# Mutating a nanobody against a Biomphalaria poly(ADP-ribose) polymerase

The target is poly [ADP-ribose] polymerase from Biomphalaria, possibly a single domain of it.

Target sequence: MDLYNPQGHQNEQNLFHGTSPQPIPQINETGFNRSYCGVNGTVYGKGVYFAVNASYSEKYAVPDEQGNKYMYRVKALTGEFIETNQETKYLPKKTGSNRPYDSGGNSNRGIYVIFHDAQVYPEYLITF

Starting nanobody, numbered sequentially like the target: EVQLVESGGGLVQAGGSLRLSCVASGITIKGLFMAWYRQPPGNERDWVATIDDDDLTYADSVKGRFTVSRDNAKNTLYLQMNSLEPEDTATYYCWDVFLDIWGQGTLVTVSS

Backbone model:
């Protein structure tokens, strides 16, 4: 991936993922893997969804029994990005290549979909 | 715990209407990115409609016949289905995109 993305000047981004408390132990242990992503959901592709803006992700932070909310800040290898939509199941291949784009989503809404486990590192778990 | 519970499915004649409800608990759905999907018998789940804040999008097969709405006071997402056809027969699911949480589904059967 990285060897074949010389045009991908922004290889890493800080992204956010608000979450309910239940998946936190699994995410801390094994990261955001493909079994975590929606089995059947594909609004911008079959992957794990992240937001550029923490305020967007905050809406998804579900409080635990003590009222604590949780949000991951991750480093994501977004590479070459392509706009995707509700009909996108898999990232398309780059023009003239066998390699798919590296990430998808909706740039105007600040939404990224990441399709490979190794692309995302949960760097911080923020409690608020 | 976050839960989504769909209801309102049933048997209806072609040309008829149904309104499905998706009641959420454990999370406030106002402004959230949510979707309706359907799974026809023996097939994969197909996208039906999406709502992100006030932005609505629909699959071509349902445009003009189905309408998504959100009642924030009741914490409920709706799918109004009009002019139903036998091809609309499926189990309908609501989905919270970012949390990747699905309801258990509600069966809609459209008879000719």
């Amino acid at each position: 991936m990285d060897l074949y993305n010389p045009q991908g000047h922004q290889n890493e981004q800080n992204l956010f993922h608000g979450t309910s408390p239940q998946p936190i132990p699994q995410i801390n242990e094994t990261g955001f893997n493909r079994s975590y992503c929606g089995v059947n959901g594909t609004v911008y592709g079959k992957g794990v969804y992240f937001a550029v803006n923490a305020s967007y992700s905050e809406k998804y932070a579900v409080p635990d029994e003590q009222g604590n909310k949780y949000m991951y800040r991750v480093k994501a290898l977004t590479g070459e990005f392509i706009e995707t939509n509700q009909e996108t199941k898999y990232l398309p291949k780059k023009t003239g290549s066998n390699r798919p784009y590296d990430s998808g989503g909706n740039s105007n809404r600040g939404i990224y979909v990441i399709f490979h486990d190794a692309q995302v590192y949960p760097e911080y778990l923020i409690t608020f | 715990e976050v839960q989504l519970v769909e209801s309102g499915g049933g048997l209806v004649q072609a040309g008829g209407s149904l309104r499905l409800s998706c009641v959420a608990s454990g999370i406030t759905i106002k402004g959230l990115f949510m979707a309706w999907y359907r799974q026809p018998p023996g097939n994969e789940r197909d996208w039906v409609a999406t709502i992100d804040d006030d932005d609505l999008t629909y699959a071509d097969s349902v445009k003009g016949r189905f309408t998504v709405s959100r009642d924030n006071a009741k914490n409920t997402l709706y799918l109004q289905m009009n002019s139903l056809e036998p091809e609309d027969t499926a189990t309908y699911y609501c989905w919270d995109v970012f949390l990747d949480i699905w309801g258990q589904g509600t069966l809609v059967t459209v008879s000719s």

Every structure and effect described here is a prediction, and none rests on a binding measurement.

## 1. Gly31Asp, Leu32Ile and Asp52Asn

Computed binding goes down, and the mutant has no reliable placement. In the parent sequence, the CDR1 backbone at Gly31 hydrogen-bonds to target Lys59, while Leu32 lies against Lys59 and Tyr60. Asp52 in CDR2 hydrogen-bonds to target Tyr56 and forms a salt bridge with Arg109. Neutral Asn cannot supply that charge, a plausible but unisolated cause.

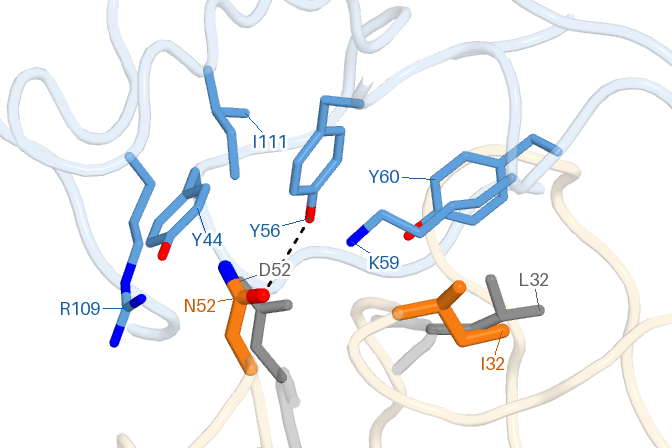
Asp52Asn and Leu32Ile near target Tyr56, Lys59, Tyr60 and Arg109, with old side chains gray, new ones orange and target residues blue. Here and below, any dashes link polar atoms that lie close in one sampled model; only those that persist from model to model count as bonds in the text.

## 2. Asp55Trp, Phe98Ala and Leu99Phe

Predicted binding is greatly reduced, with no dependable model of the complex. The parent's Phe98, in CDR3, sits in a largely aromatic pocket of target Tyr49, Phe50, Tyr56, Tyr60 and Ile111, which Ala would leave mostly empty. The mutant also removes Asp55's salt bridge to Arg109 and enlarges residue 99 beside target Thr19 and Tyr60.

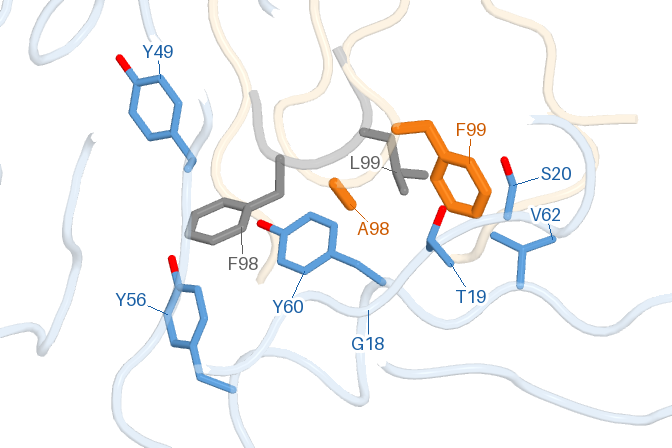
Phe98Ala and Leu99Phe, laid onto the parent's pose, near target Thr19, Tyr49, Tyr56 and Tyr60.

## 3. Asp55Ser and Phe98Leu

This pair is predicted to impair binding severely, and again no clear binding mode emerges. Leu is hydrophobic, but its short, branched side chain may fit the pocket poorly. Ser55 also gives up the charge facing target Arg109, so the two effects cannot be separated.

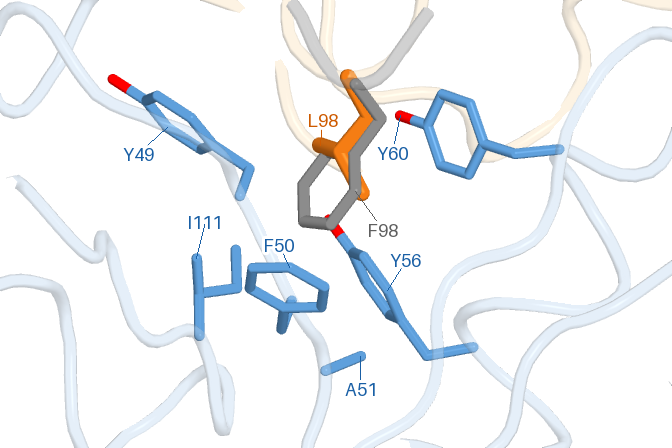
Phe98Leu among target Tyr49, Phe50, Tyr56, Tyr60 and Ile111.

## 4. Trp95Ser and Asp100Asn

Predicted binding is essentially unchanged, and the parent sequence stays. In CDR3, Trp95 covers target Gly41 and Val43, and Asp100 hydrogen-bonds to the Gly38 backbone. Ser95 makes no lasting contact, and Asn100 only grazes the stretch from Tyr36 to Val39. The original contacts apparently contribute little on balance.

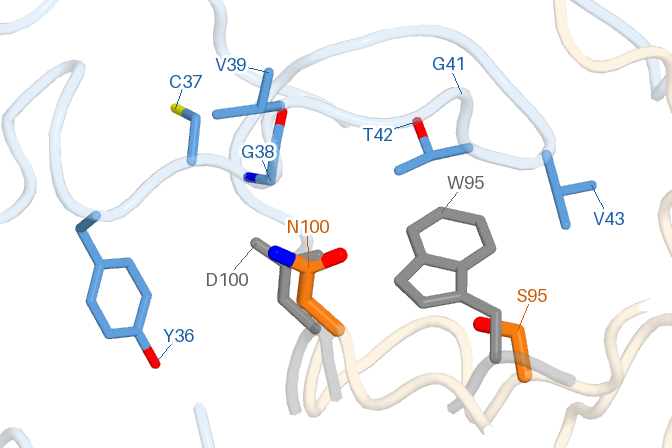
Asp100Asn and Trp95Ser beside target Tyr36 to Val39 and Gly41 to Val43.

## 5. Asp52Glu and Trp95Asn

Computed binding goes up, and this mutant becomes the parent sequence. Glu52 keeps the hydrogen bond to target Tyr56 and the salt bridge to Arg109, and its extra methylene accompanies new packing against Tyr56. Asn95 has no persistent partner, and framework Tyr37 and Trp102 stop packing against target Gly41. The longer acid is the likelier source of the gain, though it is not tested alone.

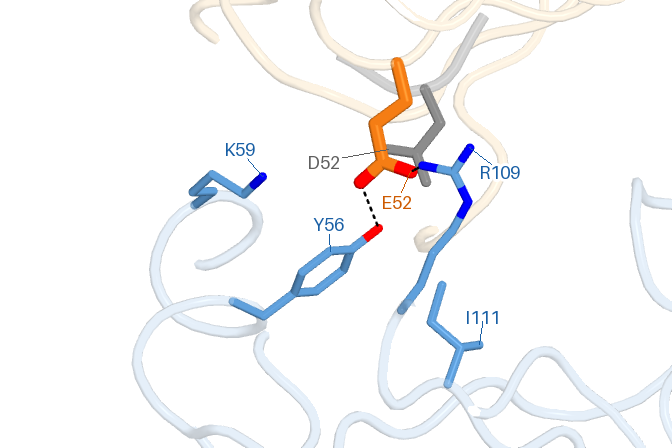
Asp52Glu with target Tyr56, Lys59, Arg109 and Ile111.

## 6. Leu32Phe, Asp96Trp and Phe98Val

Predicted binding is sharply reduced, and the mutant cannot be placed with confidence. Binder residues 32, 96 and 98 all touch target Tyr60 in the parent. Two new aromatic rings could crowd that tyrosine, while Val98 is probably too short to fill the pocket.

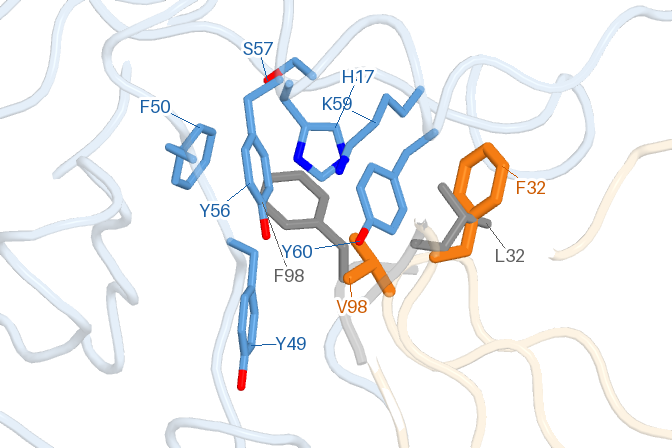
Phe98Val and Leu32Phe near target Tyr49, Phe50, Tyr56, Lys59 and Tyr60.

## 7. Phe98Met

This single mutation is predicted to improve binding greatly and is carried forward. Met98 retains the contacts with target Tyr49, Phe50, Tyr56 and Tyr60, and reaches Ile111, which Phe98 no longer touches in the current parent. Elsewhere, binder Phe33 gains contact with Arg109, and framework Asp46 pairs with target Lys89. Met is unbranched and flexible, with a polarizable sulfur that suits aromatic neighbors, so it may settle into the pocket better than a rigid ring.

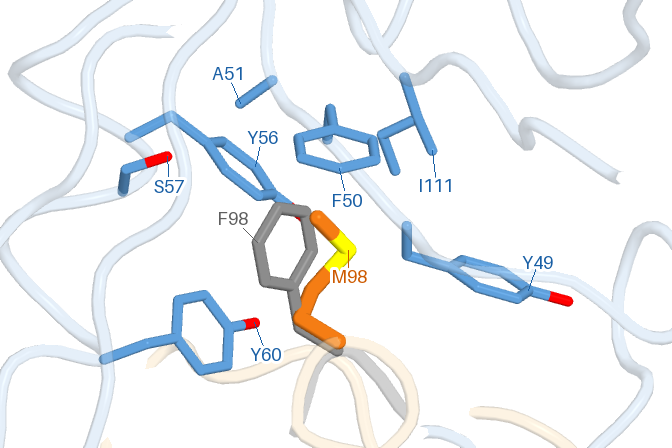
Phe98Met surrounded by target Tyr49, Phe50, Tyr56, Tyr60 and Ile111.

## 8. Leu32Tyr

Computed binding goes down steeply. Tyr32 still touches target Tyr60 but trades Leu's packing against Lys59 for a hydrogen bond to its backbone. Binder Tyr37 gains a bond to the Gly41 backbone yet loses packing with Val43, while Asp96 leaves Tyr60 and Met98 leaves Phe50. The larger ring seems to disturb the seating of the binder, a cost the new hydrogen bonds do not repay.

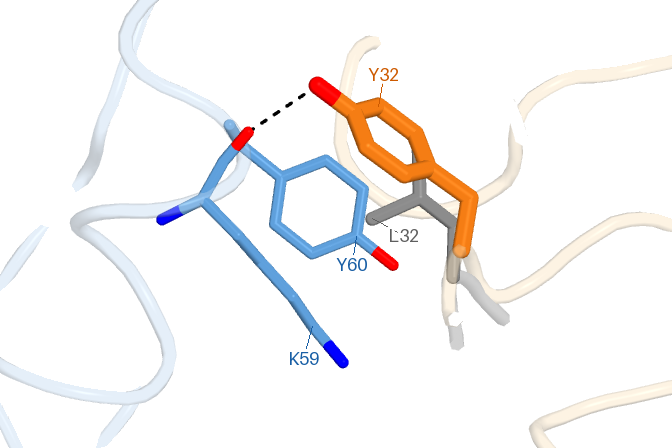
Leu32Tyr beside target Lys59 and Tyr60.

## 9. Leu32Tyr and Met98Trp

Predicted binding is much reduced, and this time no convincing complex forms in the model. Tyr32 already carries a heavy predicted penalty by itself. Trp98 may also overfill the pocket between target Tyr49 and Tyr60, but this mutant cannot establish that.

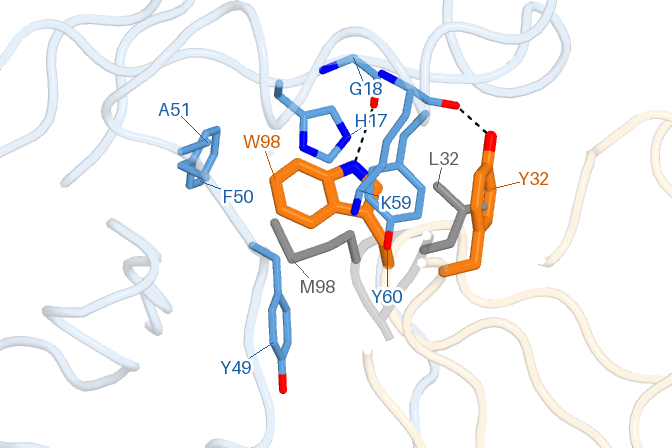
Met98Trp and Leu32Tyr near target Tyr49, Phe50, Lys59 and Tyr60.

## 10. Ile27Thr, Phe33Pro and Asp100Ile

The combination is predicted to impair binding heavily, leaving the binder's position uncertain. In the parent, Phe33 contacts target Val43, Tyr44, Arg109 and Ile111, and its backbone hydrogen-bonds to Tyr60. Proline lacks an amide hydrogen and constrains the backbone, so it could break that bond. Thr27 also offers less hydrophobic surface to target Val62, and Ile100 cannot reproduce Asp's hydrogen bond, now made to the Gly41 backbone.

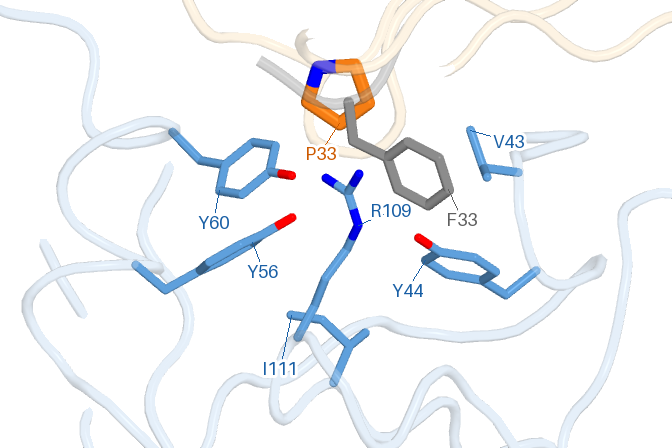
Phe33Pro with target Val43, Tyr44, Tyr60, Arg109 and Ile111.

## 11. Leu32Ile, Asp55Asn and Asp96Thr

Here computed binding goes down. Ile32 preserves Leu's contacts with target Lys59 and Tyr60. Asn55, however, merely brushes Arg109 where Asp made a salt bridge, and Thr96 loses Asp's contact with Tyr60. Binder Tyr37 also stops packing against Val43. The contacts point more toward the two lost acids than toward Ile32.

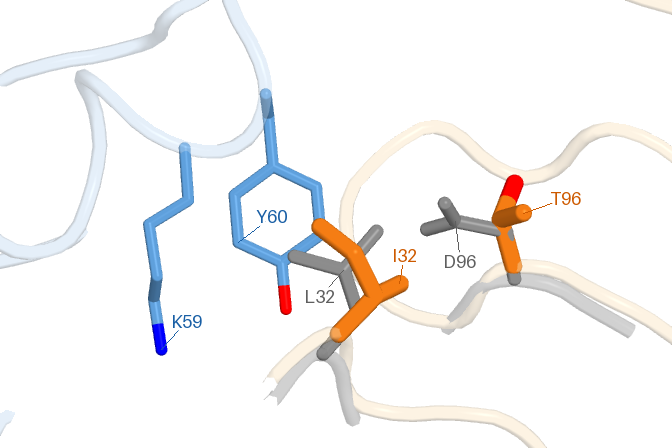
Leu32Ile and Asp96Thr next to target Lys59 and Tyr60.

## 12. Phe33Leu, Thr57Ser and Asn95Trp

Predicted binding is reduced. Leu33 keeps the backbone bond to target Tyr60 but none of Phe's packing. In CDR2, Ser57 drops the hydrogen bond Thr makes to target Gln86, and binder Tyr37 loses packing with Val43. Trp95 gains a contact with target Tyr49, evidently without compensating. Any of the three mutations could be responsible.

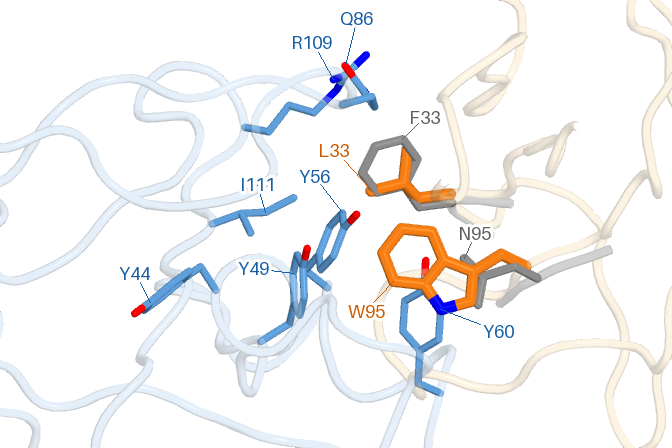
Phe33Leu and Asn95Trp near target Tyr44, Tyr49, Tyr60, Arg109 and Ile111.

## 13. Leu32Val and Val97Ser

Computed binding goes down by a wide margin. The shorter Val32 touches target Tyr60 but not Lys59, and polar Ser97 keeps Tyr49 but loses Val43. Binder Phe33 no longer contacts Arg109 or Ile111, and Tyr37 loses packing with Val43, although Leu99 picks up Thr19. Trimming two hydrophobic side chains appears to loosen the interface well beyond their own positions.

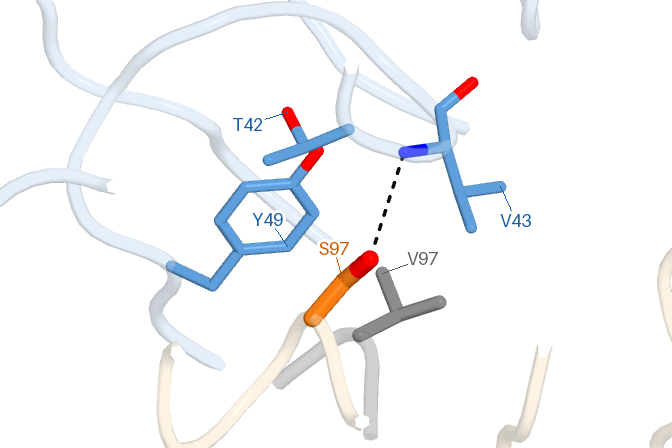
Val97Ser beside target Thr42, Val43 and Tyr49.

## 14. Gly31Asp, Phe33Leu and Leu56Ile

These mutations are predicted to improve binding, and all three enter the parent sequence. Asp31 keeps the backbone bond to target Lys59. Leu33 keeps the bond to Tyr60 and the contact with Arg109, but gives up Val43, Tyr44 and Ile111. Binder residue 56 stays clear of the target either way. Val97 gains Thr42, while Tyr37's packing with Val43 and the Asp46 bridge to Lys89 disappear.

The contacts do not explain the gain, though Asp31 may help through long-range attraction to Lys59. Gly31Asp and Phe33Leu each appeared earlier in a poorer mutant, which shows the risk of judging a mutation by its companions.

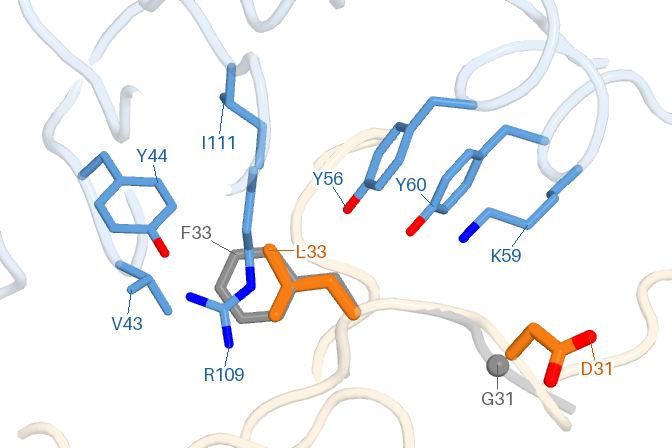
Phe33Leu and Gly31Asp near target Val43, Tyr44, Lys59, Tyr60 and Arg109.

## 15. Leu32Lys, Glu52Asp and Asp55Glu

Predicted binding is strongly reduced. The parent's Glu52 now bridges both target Lys59 and Arg109 and hydrogen-bonds to Tyr56, whereas the shorter Asp keeps only Arg109. Glu55 retains its salt bridge to Arg109. Lys32 maintains Leu's contacts but brings a positive charge near Lys59. Binder Leu33 also loses Arg109, and Val97 loses Thr42. Lost reach and charge repulsion may both contribute.

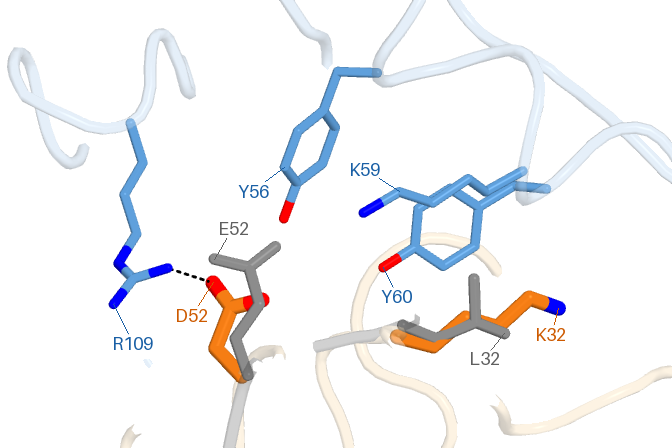
Glu52Asp and Leu32Lys with target Tyr56, Lys59, Tyr60 and Arg109.

## 16. Asn95Trp and Met98Phe

With these two reversions, computed binding goes down substantially. Trp95 replaces the hydrogen bond Asn now makes to target Thr42 with packing against Gly41 and Val43. Phe98 touches the same residues as Met. Binder Tyr37 rearranges around Gly41 and Thr42, Leu33 shifts from Arg109 to Val43, and Glu52 loses its bridge to Lys59. Given mutant 7, losing Met probably matters, through a difference in fit that the identity of its neighbors does not reveal.

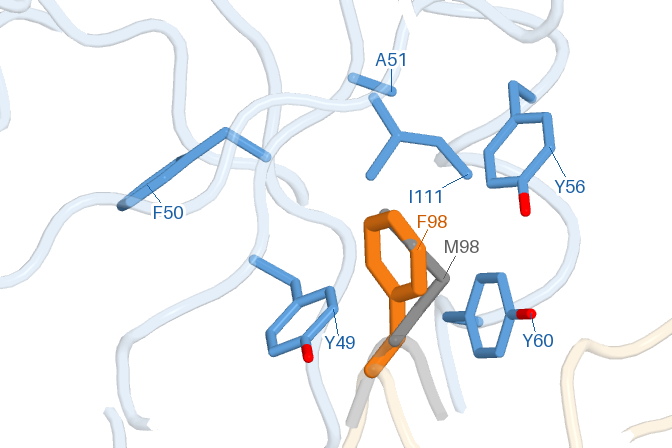
Met98Phe among target Tyr49, Phe50, Tyr56, Tyr60 and Ile111.

## The resulting design

Mutant 14 is the best overall, carrying Gly31Asp, Phe33Leu, Asp52Glu, Leu56Ile, Trp95Asn and Phe98Met. Its interface is modelled with confidence, and its predicted binding is greatly improved over the start.

Final sequence: EVQLVESGGGLVQAGGSLRLSCVASGITIKDLLMAWYRQPPGNERDWVATIEDDDITYADSVKGRFTVSRDNAKNTLYLQMNSLEPEDTATYYCNDVMLDIWGQGTLVTVSS

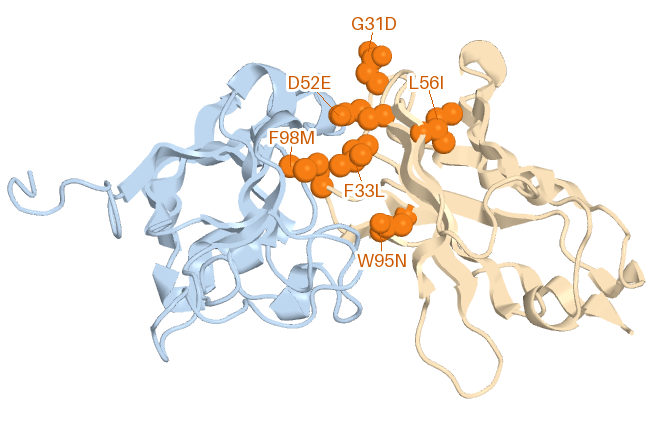
The final complex, with the target pale blue, the binder pale orange and side chains that differ from the start as orange spheres.

## What this target wants

The predictions favor a flexible hydrophobic side chain in the pocket formed by target Tyr49, Phe50, Tyr56, Tyr60 and Ile111. Met at binder position 98 is the best-supported choice, and Phe is workable. Mutants with Ala, Val, Leu or Trp there all lose a defined pose, though each carries other mutations.

Target Lys59 and Arg109 appear to want acids: Glu at binder position 52, long enough to reach both, and Asp at 55. Around target Tyr60, the models favor Leu32, Asp96 and a residue 33 that preserves the backbone hydrogen bond, with either Leu or Phe serving. Near target Thr42 and Val43, they favor hydrophobic Val97 and a small polar residue such as Asn at 95, alongside framework Tyr37.

The clearest thing to avoid is Tyr at 32, and no other replacement there appears in an improved mutant. On less direct evidence, the predictions also disfavor Pro at 33, Ser at 97 and removing the charges at 52 or 55.